Q: The target is RCG51090, with this sequence: MQGECPEPAGLLCAWQVLDLSHNELSFVPPDLPEALEELYLQANRISHVGPEAFLSTPHLRALSLRANRLHMTSIAAEAFRGLAHLRVVDTAENLEQVLIQLPRKGKEP

The starting minibinder is: MKFKKKEAEIKDADGNKVLVTLVFYPYDDDGDEYIVKLIYYDKNGNLKEDYVFVNEADDEDFDFVLKMLEKELQ

Modelled complex:
């Protein structure tokens, strides 16, 4: 099933890189493009990230949550479950040091 | 080895060189996860010490970390 991307402004379902930085988002937007590899959410007002936030973006490789409103446990432990390609998460400049659990990745295929 | 150290140069929005020191702290016992401390000076001369999580600390991770910081400085 291909070519189902509607023609909204921005063609979000085809984007591999999405920069939503410097906005006033309070949560990770739903319906992120499935092909998304890099998501920039720095300088928003995000205070929590639930276990469902990235279920639709299995190819995510890099995420910036820098300069938001996250506390130590604001990111659910399961938030990155199944993101086998996730390599970098930037949580700098939040309210506290943020705890995260990256998916375990085998050294060998 | 408890940590590694690398240096890199990136550019800010005005084209100024920014020297970034990366210090890697492995997450032993959980696998190959790393915390990277990014040490650099901002435009006002303030020392910044940012923490970023990386999975493997290989060249691709370094490129992502530097790309993300350079983007933040734009």
């Amino acid at each position: 099933m291909q070519g189902e991307c509607p023609e909204p402004a921005g063609l979000l379902c085809a984007w591999q890189v999405l920069d939503l930085s410097h906005n006033e988002l309070s949560f990770v937007p739903p319906d992120l493009p499935e092909a998304l590899e890099e998501l920039y959410l720095q300088a928003n007002r995000i205070s929590h990230v639930g276990p469902e936030a990235f279920l639709s973006t299995p190819h995510l490789r890099a995420l910036s949550l820098r300069a938001n409103r996250l506390h130590m446990t604001s990111i659910a432990a399961e938030a990155f479950r199944g993101l086998a390609h996730l390599r970098v998460v930037d949580t700098a400049e939040n309210l506290e040091q943020v705890l995260i659990q990256l998916p375990r990745k085998g050294k060998e295929p | 080895m408890k940590f590694k150290k690398k240096e890199a140069e990136i550019k800010d929005a005005d084209g100024n060189k920014v020297l970034v020191t990366l210090v890697f702290y492995p997450y032993d016992d959980d696998g190959d996860e790393y915390i990277v401390k990014l040490i650099y000076y901002d435009k006002n001369g303030n020392l910044k010490e940012d923490y970023v999580f990386v999975n493997e600390a290989d060249d691709e991770d370094f490129d992502f970390v530097l790309k993300m910081l350079e983007k933040e400085l734009q």

A: All structures and effects on binding here are computed, not measured, and reflect how a structure prediction model judges the interface.

Q: What does E60W do to the binder?

A: Predicted affinity is essentially unchanged. In the binder's helix, E60 forms salt bridges with target R61 and R87. Tryptophan gives these up but lies against both arginines, so packing may compensate for the lost charge pairing. The starting sequence remains the working design.

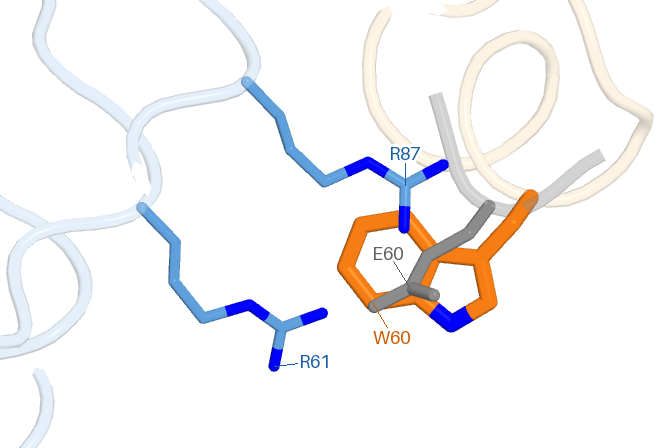
E60W beside target R61 and R87, with the old side chain gray, the new one orange and target residues blue. Each close-up shows one of several predicted models, with close polar atoms joined by dashes; only those that persist from model to model count as bonds in the text.

Q: And D32Y/Y40I/V54L?

A: This mutant scores below the working design. The new loop tyrosine reaches target L102, P103 and R104, binder position 40 stays peripheral, and L54 meets target V88 as valine did. However, binder E56 and E60 lose salt bridges to target R87 and R61, respectively, which may outweigh the added packing.

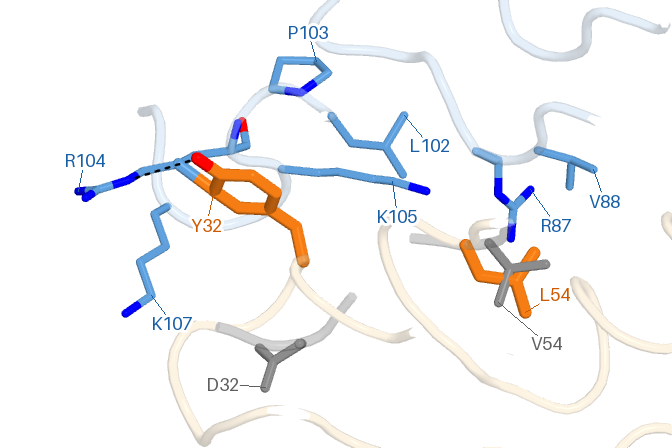
D32Y and V54L with target V88 and L102 to K105.

Q: What about D50P?

A: Predicted affinity falls sharply, and no reliable complex emerges. D50, in the binder's fourth strand, pairs with target R66 and touches A92. Proline removes the charge and a backbone NH, so it could disrupt both the salt bridge and the strand.

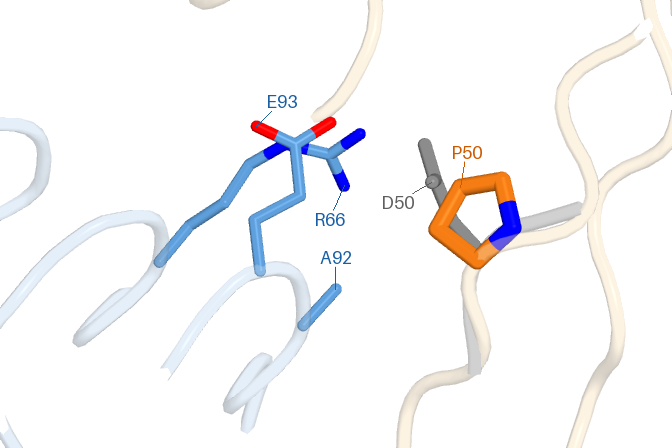
D50P near target R66, A92 and E93.

Q: How does N55G/K71P/E72L fare?

A: It is expected to hurt badly, and the binder's placement becomes uncertain. Binder N55 hydrogen-bonds to the backbone of target L86 and R87, K71 pairs with target D19, and E72 rests on target R66. Glycine may loosen the strand and proline distort the helix, but their effects cannot be separated.

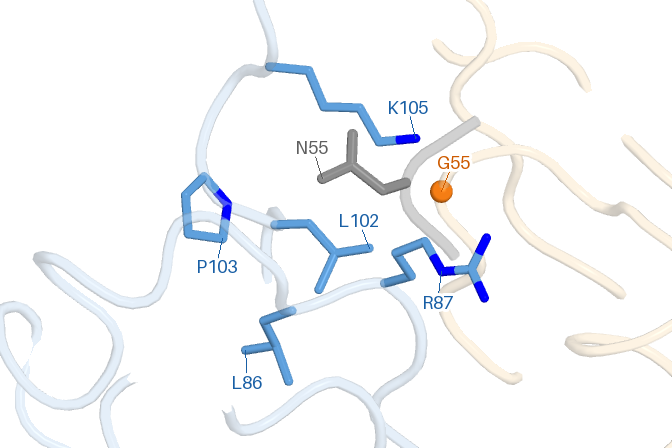
N55G near target L86, R87 and K105.

Q: What happens with N55D?

A: Predicted binding holds steady. Aspartate loses the hydrogen bond to target L86 but keeps the backbone pairing with R87 and the packing against R87 and K105. The asparagine's amide therefore seems dispensable.

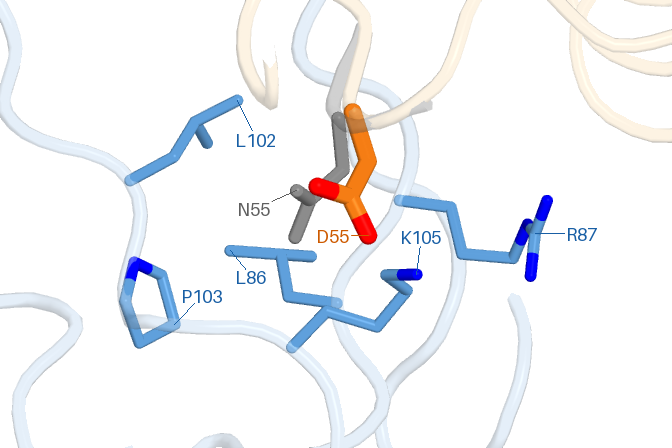
N55D with target L86, R87 and K105.

Q: And F64L?

A: Predicted affinity increases, making this the working design. From the binder's helix, phenylalanine spans target E38, R61, A62 and V88. Leucine touches only the nonpolar A62 and V88, and binder M68 now reaches A62 too. A smaller side chain may let the helix settle better on this patch.

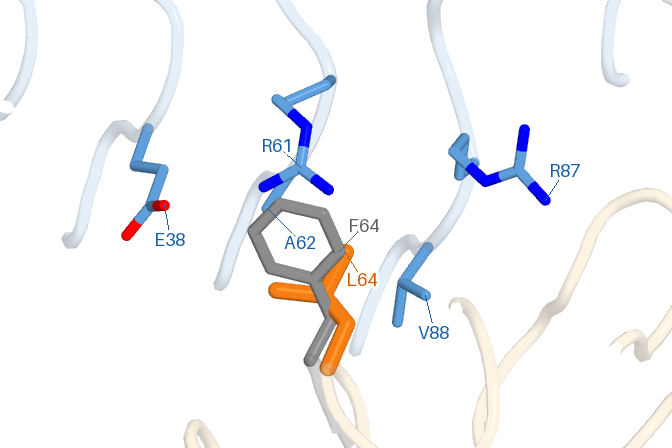
F64L among target E38, R61, A62 and V88.

Q: What does E72V do?

A: It scores level with the working design. Valine still leans on target R66 and removes a negative charge near target E93, but any relief of repulsion appears too small to matter.

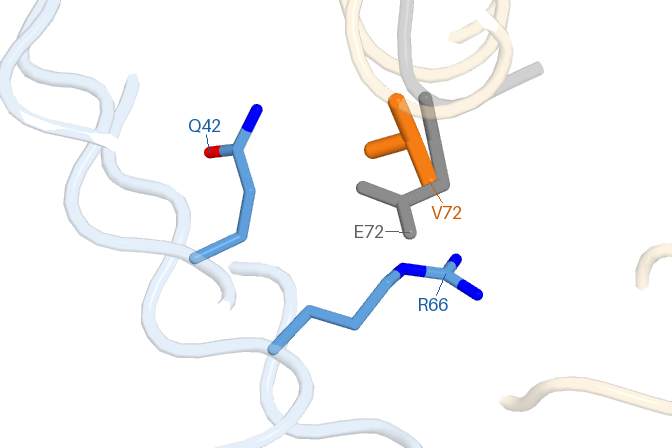
E72V beside target Q42 and R66.

Q: How about D50W?

A: It is predicted to diminish binding greatly. Tryptophan touches target R66 but loses the salt bridge and the contact with A92, while binder K48 parts from target E93. Together with the proline result, this suggests the site favors a small acidic residue.

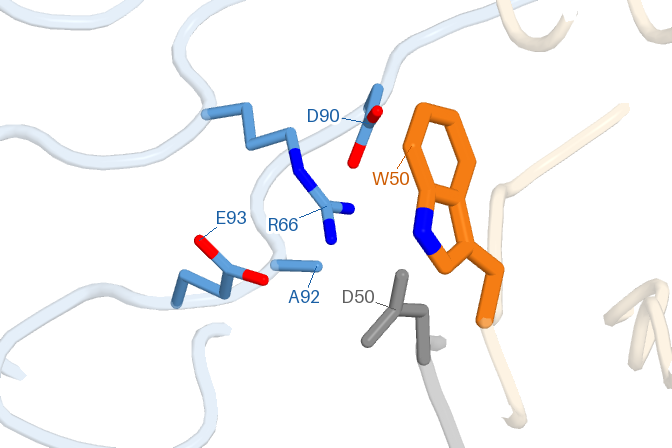
D50W with target R66, D90, A92 and E93.

Q: What comes of E60D/D61P/L64M?

A: Predicted affinity decreases steeply. The shorter D60 no longer reaches target R61 or R87, and P61 gives up the salt bridge to R87. Binder M64 spreads onto both arginines, apparently without making up for those losses. Proline may also disturb the helix.

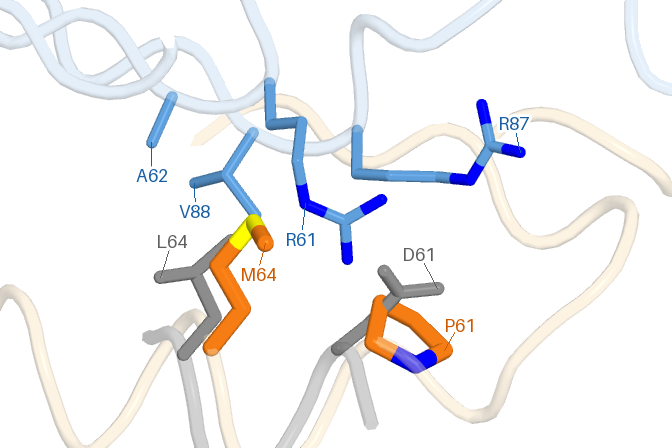
L64M and D61P near target R61, A62, R87 and V88.

Q: And E72D?

A: There is no appreciable change in predicted affinity. Aspartate gains a salt bridge with target R66, yet fares like glutamate and valine. A new charge pair need not pay off, perhaps because water competes for both partners.

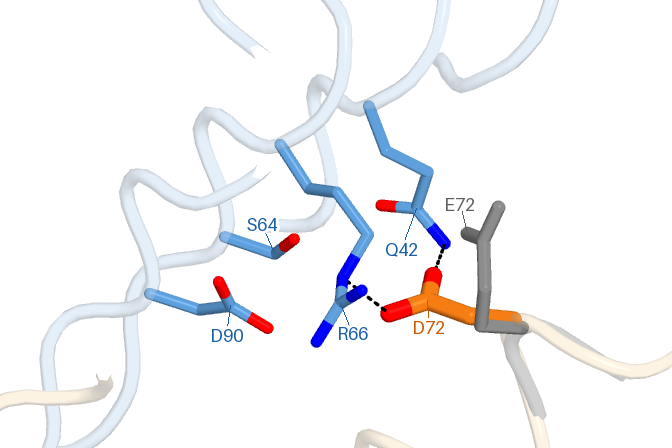
E72D near target S64, R66 and D90.

Q: What about E60A/L64F?

A: The pair scores far below the working design. Alanine loses the salt bridge to target R61 and only grazes R87. Phenylalanine returns to target E38 and R61, and binder M68 loses target A62. Undoing F64L probably contributes, and alanine lacks the bulk that may have compensated in E60W.

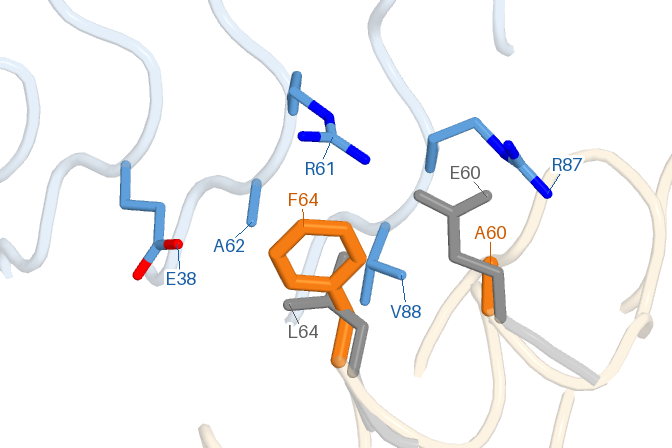
L64F and E60A with target E38, R61, A62, R87 and V88.

Q: How does V65R/E72D do?

A: Predicted affinity falls a long way, with no dependable binding pose. E72D alone is neutral, which points to V65R. Binder V65 sits against target V88, a nonpolar spot probably ill suited to a long, charged arginine.

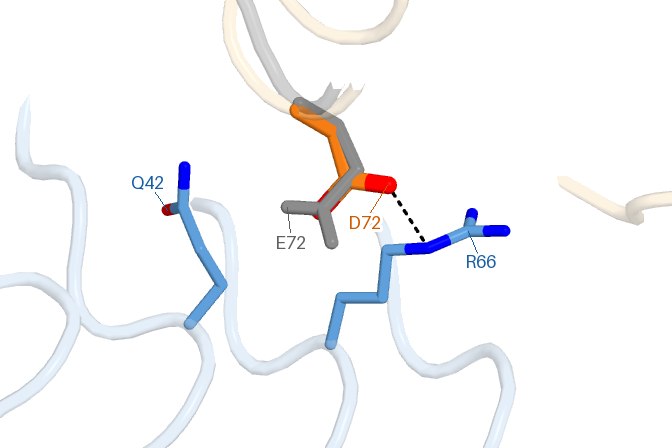
E72D, from V65R/E72D, beside target Q42 and R66.

Q: And E33V/E72A?

A: This mutant is expected to help, and both edits enter the working design. V33, in the binder's third strand, gives up a hydrogen bond to the backbone of target L102 but keeps a nonpolar contact with that leucine. A72 still touches target R66, without a negative charge near E93. The neutral swaps at binder position 72 hint that V33 matters more, though neither edit is isolated.

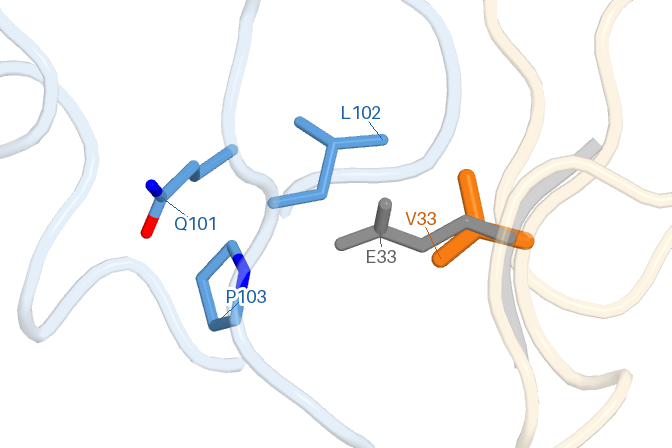
E33V beside target Q101, L102 and P103.

Q: What does F53Y/L64F/K71R do?

A: Predicted affinity decreases markedly. Binder Y53 adds a hydrogen bond to the backbone of target V98, and R71 keeps lysine's contacts with target D19 and Y40. With F64 back, binder M68 again loses target A62. That reversal is a plausible contributor, but the contacts do not explain the size of the drop.

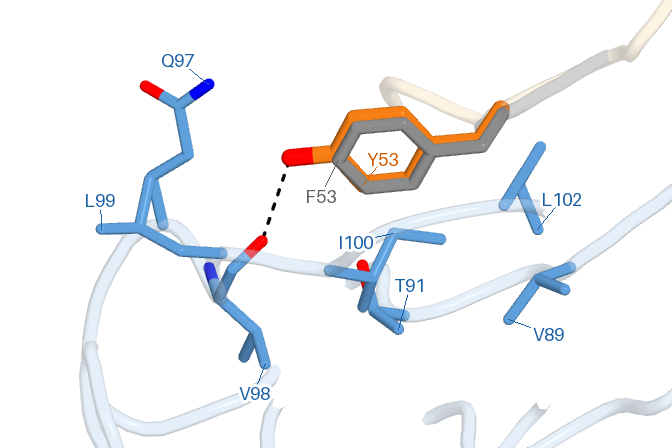
F53Y near target V89, V98 and I100.

Q: How about I35T/F53W/K67Y?

A: It is predicted to boost binding and becomes the working design. Binder W53 keeps the backbone pairing with target V89, packs against V89, L99 and I100, and hydrogen-bonds to T91 and the V98 backbone. Binder T35 has no lasting target contact, while Y67 gives up a salt bridge to target E38 but removes a positive charge near R61. Tryptophan's mix of bulk and hydrogen bonding is the likeliest cause, though the edits come together.

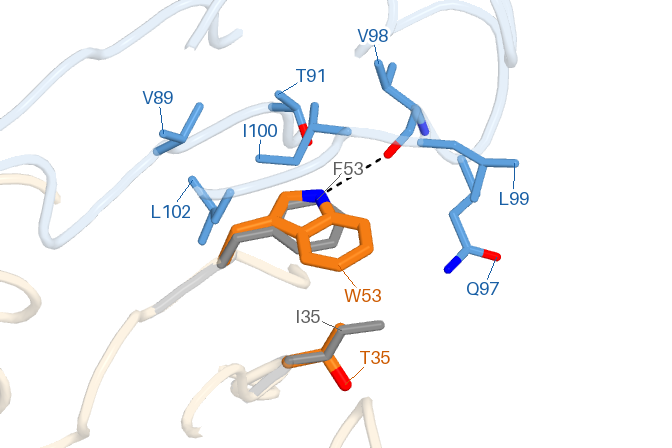
F53W and I35T with target V89, T91 and V98 to I100.

Q: And G31N/K37Q/Y67K?

A: It scores below the working design. Binder K67 restores the salt bridge to target E38, N31 merely brushes target L102, and Q37 stays off the interface. Binder W53 loses its contact with target L99, which may contribute, but the cause is unclear.

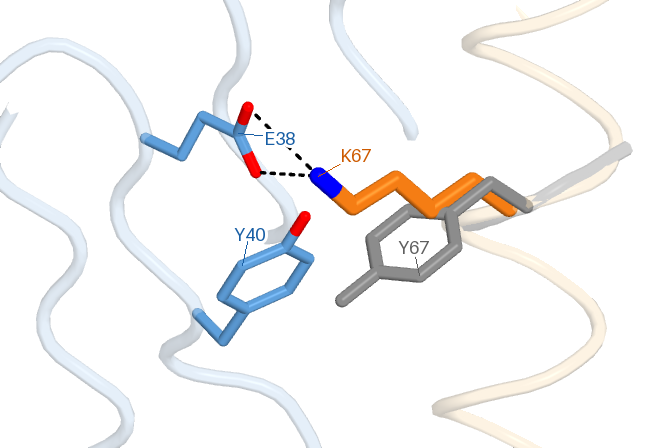
Y67K beside target E38 and Y40.

Q: What happens with D32R/D50M/W53L?

A: Predicted affinity falls drastically, and the complex cannot be modelled with confidence. Binder M50 cannot form a salt bridge with target R66, L53 lacks tryptophan's reach and ring NH, and R32 puts a positive charge in a loop near target K105 and K107. Any of these could contribute.

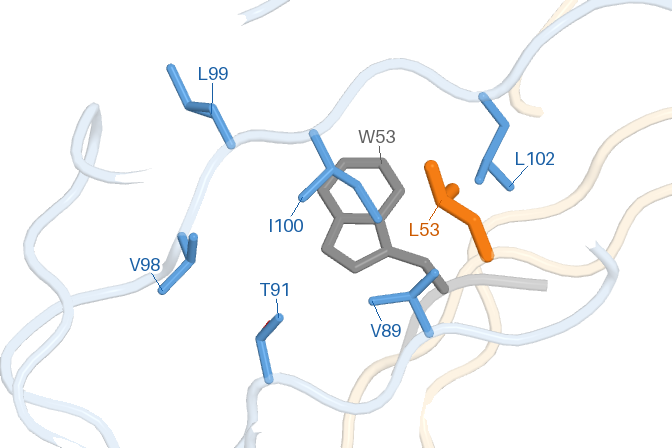
W53L near target V89, T91, L99 and I100.

Q: Which design comes out best overall?

A: The one carrying E33V/I35T/F53W/F64L/K67Y/E72A. It scores far above the start and has a confidently predicted interface.

Its sequence is: MKFKKKEAEIKDADGNKVLVTLVFYPYDDDGDVYTVKLIYYDKNGNLKEDYVWVNEADDEDFDLVLYMLEKALQ

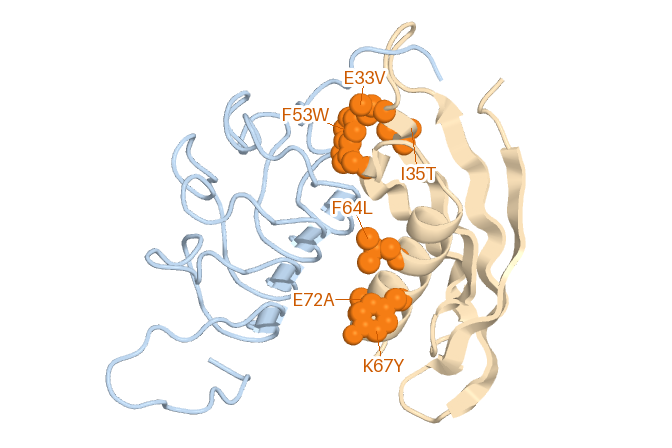
The final complex, with the target pale blue, the binder pale orange and side chains that differ from the start as orange spheres.

Q: What does this target want from a binder?

A: The predictions favor a strand that pairs with the backbone of target R87 and V89 through binder positions 55 and 53. The best design has tryptophan at 53, reaching target L99 and I100, and valine at 33, against target L102. Binder V54, L64, V65 and M68 cover the nonpolar patch around target V88, with leucine preferred to phenylalanine at 64.

Around that core, the predictions favor keeping binder D50 for target R66, and the acidic E56, D58 and D61 for target R87. Binder K48 and K71 pair with target E93 and D19, respectively. Binder position 72 accepts small nonpolar or acidic side chains.

The changes to avoid, by these predictions, are replacing binder D50 and probably putting a charge at 65 or proline in the contacting strand or helix. An extra salt bridge does not by itself promise higher predicted affinity.